The starting design is a 72-residue helical minibinder against the RsbT co-antagonist protein RsbRD N-terminal domain-containing protein of a Deltaproteobacteria bacterium.

Target sequence: MDLKERMLKSKGVILRSWYEHLLSTYPPETARFMKREPNQFANPVGHTIRRGMEAVLEGFLQGSGEDSISAPLDSIIRIRAVQSFTPSQAIAFVLHLKWILRDSLREDIMENRVSTAELETWDSRVDRIALLAFDIYMKCRETIYENRVNEVKNQSFRLLKRANLVVELPDTKIDPDPGNT

Starting binder: MFEEIIIVLFYMLPMGFVDDAINILYILIGEAGGDKKRKRKLKRALKKLKKYKENGSEDLEDIYDEVLEIYQ

Backbone model:
Amino acid sequence: MDLKERMLKSKGVILRSWYEHLLSTYPPETARFMKREPNQFANPVGHTIRRGMEAVLEGFLQGSGEDSISAPLDSIIRIRAVQSFTPSQAIAFVLHLKWILRDSLREDIMENRVSTAELETWDSRVDRIALLAFDIYMKCRETIYENRVNEVKNQSFRLLKRANLVVELPDTKIDPDPGNT
Amino acid sequence: MFEEIIIVLFYMLPMGFVDDAINILYILIGEAGGDKKRKRKLKRALKKLKKYKENGSEDLEDIYDEVLEIYQ
Repeated sequence: MDLKERMLKSKGVILRSWYEHLLSTYPPETARFMKREPNQFANPVGHTIRRGMEAVLEGFLQGSGEDSISAPLDSIIRIRAVQSFTPSQAIAFVLHLKWILRDSLREDIMENRVSTAELETWDSRVDRIALLAFDIYMKCRETIYENRVNEVKNQSFRLLKRANLVVELPDTKIDPDPGNT
Repeated sequence: MFEEIIIVLFYMLPMGFVDDAINILYILIGEAGGDKKRKRKLKRALKKLKKYKENGSEDLEDIYDEVLEIYQ
């Protein structure tokens, strides 16, 4: 059985270890719930993250391009950006895949069944996925911040208008978004 | 993509993760693009959620239903 087939056969064990590592970034009680509750209706966060990680891992092991990995990765990273993890907290689990793969292949590496070039290729692919995750994270945070900024601008305009410090001009339009909260 | 984040919103609201749910609404508003009707409805839901955060005055199930209706 070649290396790719062995790793695909071990995918379940690799995924379990990888998911448990991601869970370590959550408070202990939350991590225990996310680990124990597989039901997507009772634990949609854990279910979505685990499904996304499985799809990313599958694409990685199959040698799939970044396009096939981008969507499942987006599912994971958007949740973590929403939860206000820092960039490093949200993304570091991707880099940790390098260690999980080496742990799974420990005997193969010690017996020289995996070349240095193969390991470097996998490391490079993990690094590219981590950079993609960073781009996804930043886009999500930029959207959140942009909306926060727009709220402050609309509230400041309303305050100035109430205090008679702003005059609406017939030929000039101010952002008409009255629903800003 | 939208389906997953909306399902996550349904989890976060009942579990009391209000700040995370607010962030989801910010993302959905940004992704609405030029759809002004959808943006207006999402911003109304966001306003209700912020009132709930401040004093508990809104019904979380109503907020959830409003968002669900937008994406059905």

Every structure and every change in binding described here is a prediction, not a measurement.

On the binder's first helix, Ile7, Val8 and Tyr11 cover the target's Pro44 and Val45. On its second helix, Asn23, Tyr26 and Ile27 gather around the target's Ile144. Salt bridges add to this, including binder Glu31 with target Arg78 and binder Lys50 with target Glu151. Each candidate is made from the best design so far, the parent, and compared with it.

The first candidate changes the binder's Asn23 to Glu. The asparagine rests against target Val82 and Ile144 and hydrogen-bonds to Ser84, Arg148 and the Val82 backbone. The modelled interface deteriorates, and the binder can no longer be placed with confidence. Glutamate may be too long for this closely fitted polar site.

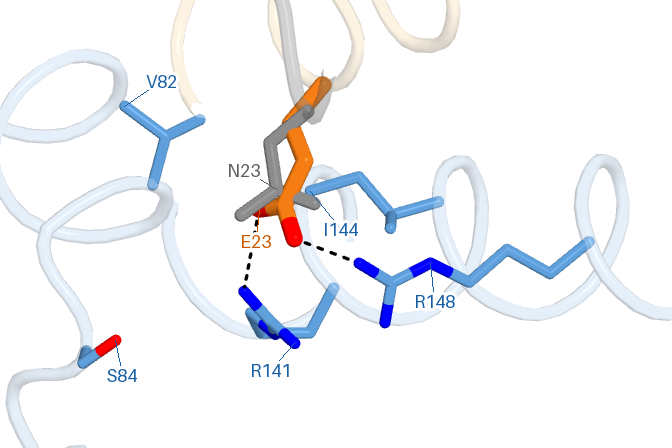
Asn23 to Glu, with the old side chain in gray, the new one in orange, and target residues including Val82, Ser84 and Arg148 in blue. Throughout, dashed lines are the polar contacts of just the one model drawn; the description keeps to bonds found in a majority of the models.

Tyr11 to Gln replaces a ring that lies over the target's Pro44 and Val45. The modelled interface deteriorates here too, with no reliable binding position. A flexible amide is probably a poor substitute for a broad ring on this nonpolar patch.

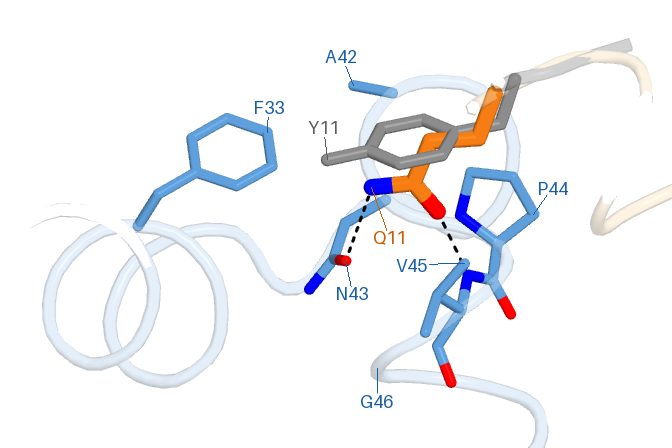
Tyr11 to Gln, near target Phe33, Pro44 and Val45.

Met1 to Phe is paired with Tyr26 to Glu. The methionine touches target Asp74, while the tyrosine spans Ile144, Asn147, Arg148 and Glu151, hydrogen-bonding to Glu151 and, through its backbone, to Asn147. With this pair the modelled interface deteriorates. The new contacts are uncertain; losing the ring and placing an acid near Glu151 could hurt, but neither mutation is tested alone.

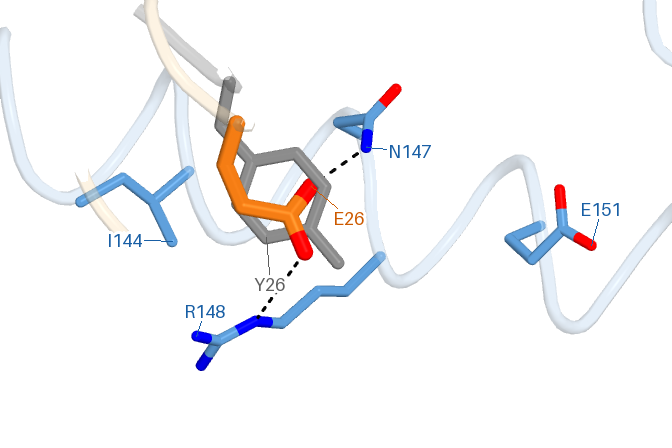
Tyr26 to Glu, with target Ile144, Asn147, Arg148 and Glu151.

Another candidate combines Asn23 to Asp, Tyr26 to Gln and Ile27 to Phe. All the old residues touch the target's Ile144, and Ile27 also meets Cys140. The modelled interface deteriorates, and no dependable arrangement emerges. Reshaping so much of the second helix's face may spoil its fit, though the blame cannot be divided.

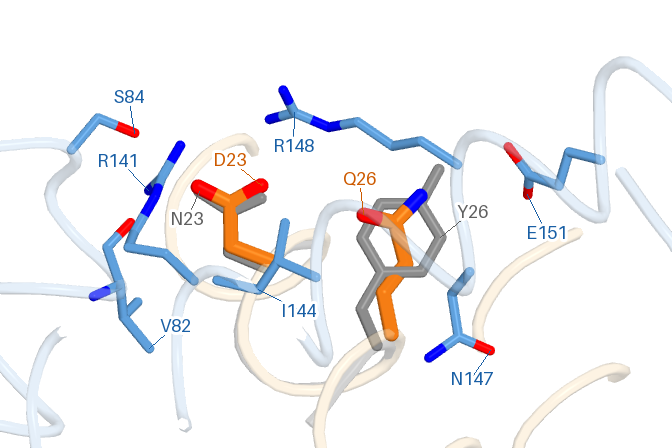
Tyr26 to Gln and Asn23 to Asp, laid onto the parent's pose beside target Val82, Ile144 and Glu151.

Next come Ile5 to Met, Asp20 to Tyr and Asn23 to Asp. In the parent, Ile5 grazes target Arg78 and Val82, Asp20 leans on Gln83, and Asn23 makes its hydrogen bonds around Ser84. The modelled interface deteriorates, leaving a complex too uncertain to show which mutation is responsible.

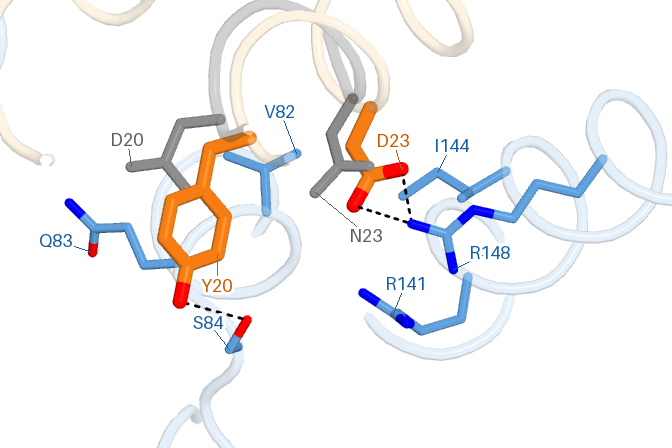
Asn23 to Asp and Asp20 to Tyr, near target Val82, Gln83 and Ser84.

Tyr26 to Phe removes the hydroxyl by the target's Glu151, and Glu31 to Ala, made alongside it, removes the partner of target Arg78. Together they cause the modelled interface to deteriorate, and the binder's placement becomes doubtful. Since the ring survives, at least one of these polar interactions probably matters.

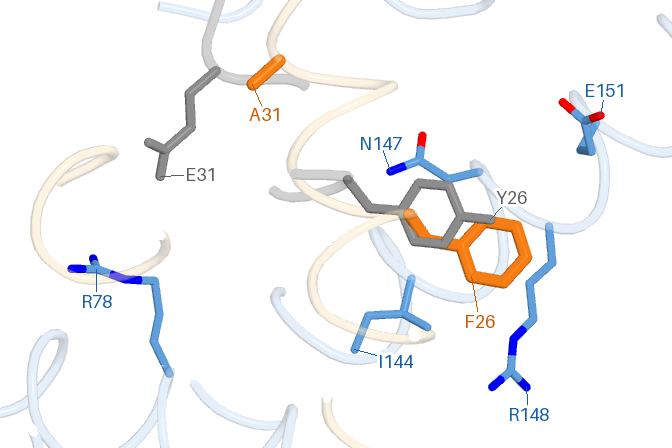
Tyr26 to Phe and Glu31 to Ala, with target Arg78, Asn147 and Glu151.

Ile27 to Leu rearranges the side chain that sits against target Cys140 and Ile144. The modelled interface improves greatly, and this candidate becomes the parent. Leu27 meets Cys140 and Thr143, while Tyr26 loses its packing against Glu151 and binder Lys43 its salt bridge to target Asp177. Leucine has the same size as isoleucine but branches farther from the backbone, which may suit both this surface and the binder's helix.

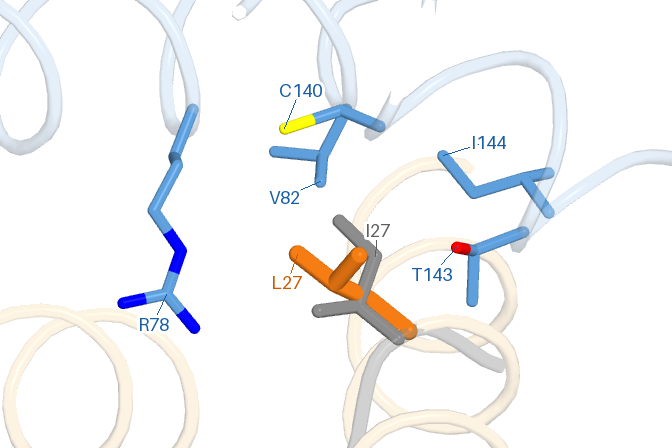
Ile27 to Leu, among target Val82, Cys140, Thr143 and Ile144.

Met12 to Phe comes with Pro14 to Lys. The methionine only brushes target Val45 and Gln83, and the proline has no lasting contact. The modelled interface improves, so both mutations are carried forward. Phe12 settles against Val45 and Gln83, Lys14 stays clear of the target, and binder Val8 loses contact with Ile79. The ring may fill spare room, and removing a proline may steady the first helix; either could contribute.

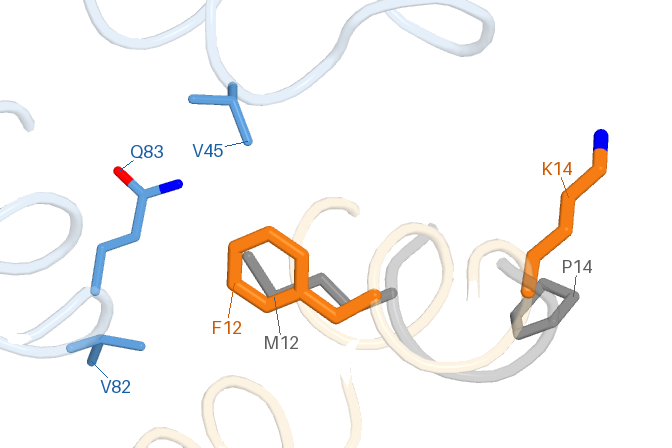
Met12 to Phe and Pro14 to Lys, with target Val45, Val82 and Gln83.

On the third helix, Lys47 to Arg alters a residue that touches target Thr181 in the starting design but has no regular partner in this parent. The modelled interface is essentially unchanged, and the parent stays. Arginine keeps the charge and finds no partner either.

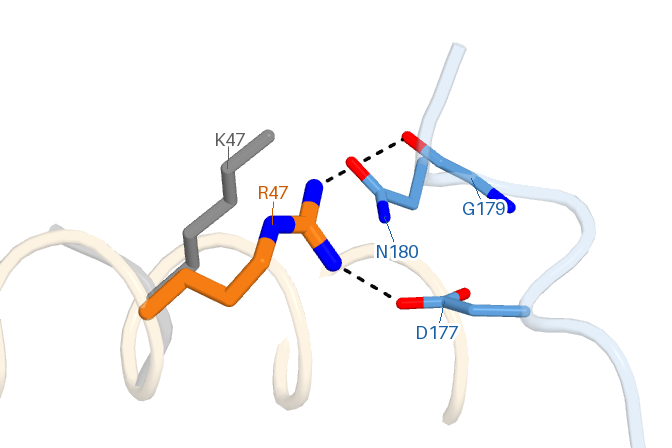
Lys47 to Arg, near target Asp177, Gly179 and Asn180.

Lys41 to Gln takes a charge from another third-helix position without sustained target contact. The modelled interface holds level, and the mutation is not kept. Glutamine also stays out of reach, which likely explains the indifference.

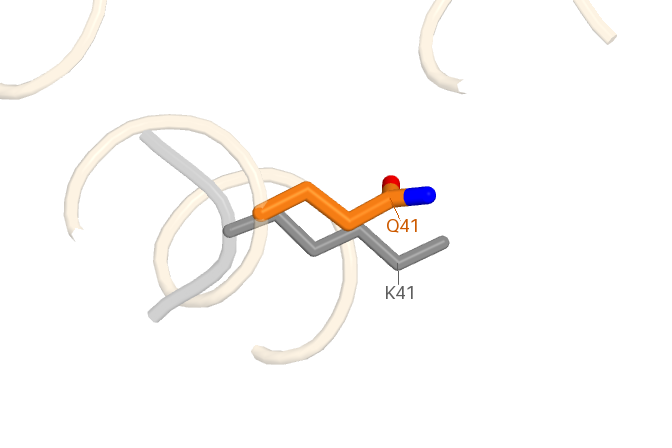
Lys41 to Gln, with no target residue near enough to draw.

Lys36 to Pro likewise replaces a lysine that does not engage the target. There is no appreciable change in the modelled interface, so the parent stands. Proline adds no contact; it often disrupts helices, but may be tolerated this early in the third.

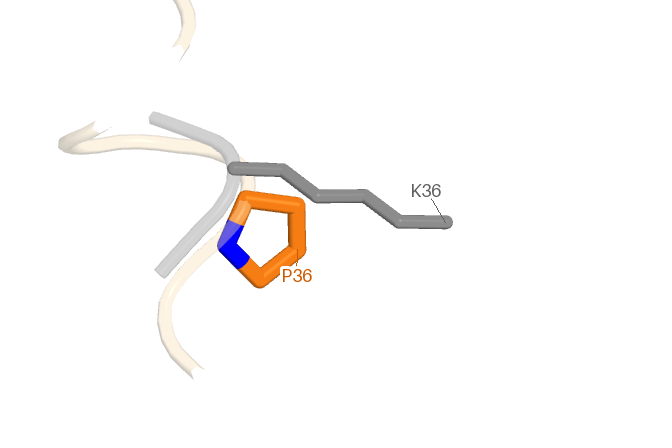
Lys36 to Pro, with no target residue in drawing range.

Leu27 to Gly removes a side chain that, in the current parent, touches target Cys140, Thr143 and Ile144. The modelled interface deteriorates sharply. Glycine only skims Thr143 and Ile144, and a new contact from binder Ile5 to Arg78 does not compensate. This site appears to need well-shaped nonpolar bulk, and glycine may also loosen the helix.

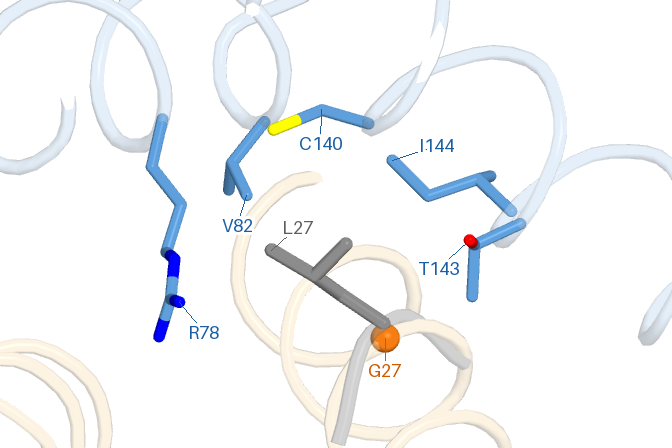
Leu27 to Gly, facing target Cys140, Thr143 and Ile144.

Phe17 to Glu, Asn23 to Asp and Ile24 to Ala are tried together. Phe17 lies in a loop without a steady target partner, Asn23 holds its hydrogen bonds, and Ile24 rests on target Val82. Overall the modelled interface stays about the same, and the parent is retained.

Glu17 remains unengaged, and Ala24 scarcely reaches Val82. Asp23 keeps the contacts with Val82, Ile144 and Ser84, trading the hydrogen bonds to Arg148 and the Val82 backbone for a salt bridge to Arg141. The binder's Met1 and Ile5 gain contacts with Arg78, and Ile5 with Ile79, while the parent's links from Glu4 to target Arg51 and Ile7 to target Phe41 disappear. Gains and losses may cancel. An acid can thus be accommodated at position 23, so the earlier glutamate result may reflect length or a less forgiving parent.

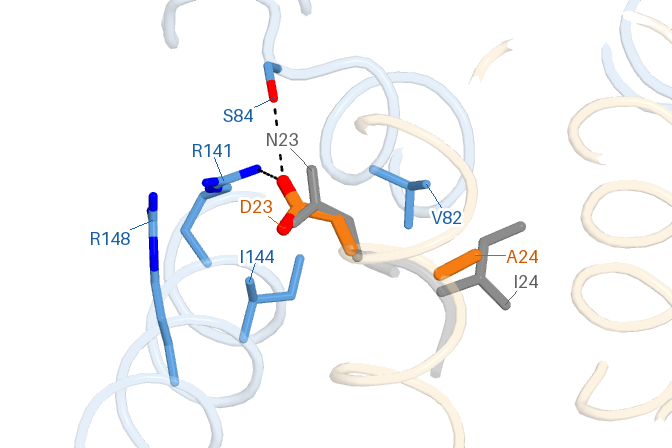
Asn23 to Asp and Ile24 to Ala, beside target Val82, Ser84 and Arg141.

The next candidate brings together Ile7 to Thr, Val8 to Tyr and Leu46 to Gln. On the parent's first helix, Ile7 lies against target Phe41 and Pro44, and Val8 against Pro44 and Val45; on its third, Leu46 just brushes target Glu151. The modelled interface deteriorates severely, and none of the three is kept. The binder's position is too uncertain to give new contacts. Tyrosine may crowd the nonpolar patch and threonine may cover it less well, but the effects of the three mutations cannot be separated.

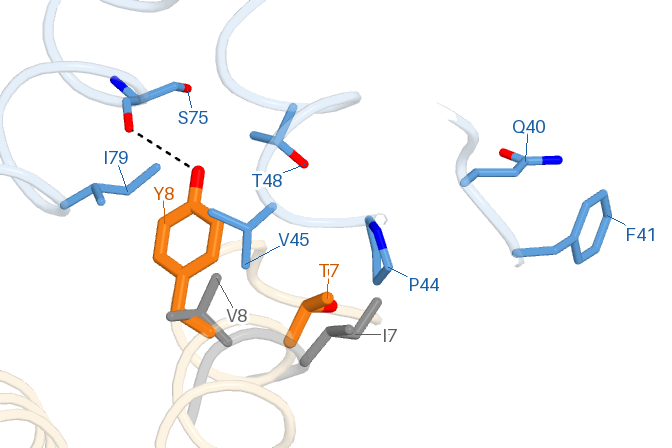
Val8 to Tyr and Ile7 to Thr, near target Phe41, Pro44, Val45 and Ile79.

Met1 to Ser is combined with Ile24 to Ala and Lys47 to Arg. In this parent Met1 lightly touches target Ser75 and Arg78, Ile24 sits on Val82, and Lys47 has no stable partner. The modelled interface improves, and all three are kept. The Ser1 backbone hydrogen-bonds to Arg78, Ala24 just grazes Val82, and Arg47 remains free. Binder Ile5, Val8 and Phe12 gain contacts with target Arg78, Ile79 and Val82 respectively, while the links to Arg51 and Phe41 are again lost. Both Ala24 candidates show a similar shift, so the smaller residue may let the first helix resettle, but no single mutation can be credited with the gain.

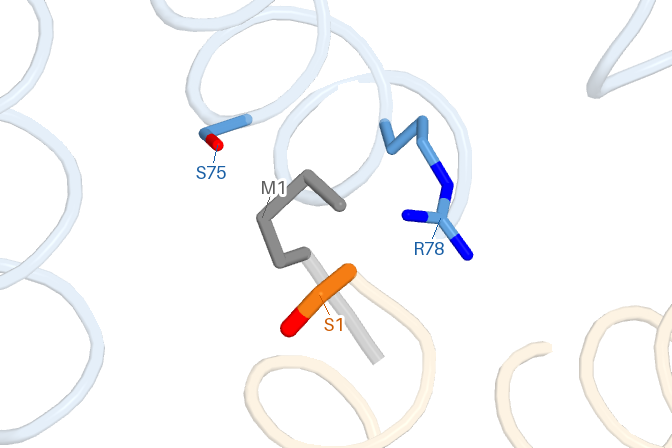
Met1 to Ser, with target Ser75 and Arg78.

This candidate is the best overall, with a confidently modelled interface and predicted binding far better than at the start. It carries Met1 to Ser, Met12 to Phe, Pro14 to Lys, Ile24 to Ala, Ile27 to Leu and Lys47 to Arg.

Final binder: SFEEIIIVLFYFLKMGFVDDAINALYLLIGEAGGDKKRKRKLKRALRKLKKYKENGSEDLEDIYDEVLEIYQ

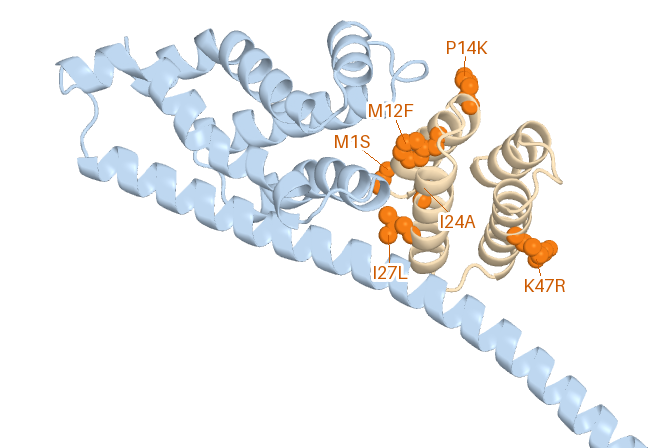
The final complex, with the target in pale blue, the binder in pale orange and the side chains that differ from the start as orange spheres.

Against this target, the predictions favor closely fitting nonpolar side chains on the binder's first two helices. The clearest preferences are leucine at 27, against target Val82, Cys140 and Thr143, and tyrosine at 11, over Pro44 and Val45. Aliphatic residues at 7 and 8 and phenylalanine at 12 are supported only by combined mutations, as are small residues at 1 and 24.

Around this core, the predictions favor a short polar residue at 23 by target Ser84, tyrosine at 26 by Glu151 and glutamate at 31 opposite Arg78, although the last two are never varied alone. They argue against glycine at 27, glutamate at 23, polar replacements for the rings at 11 and 26, and possibly a bulky ring at 8. Single changes to the third helix's unengaged lysines bring no predicted benefit.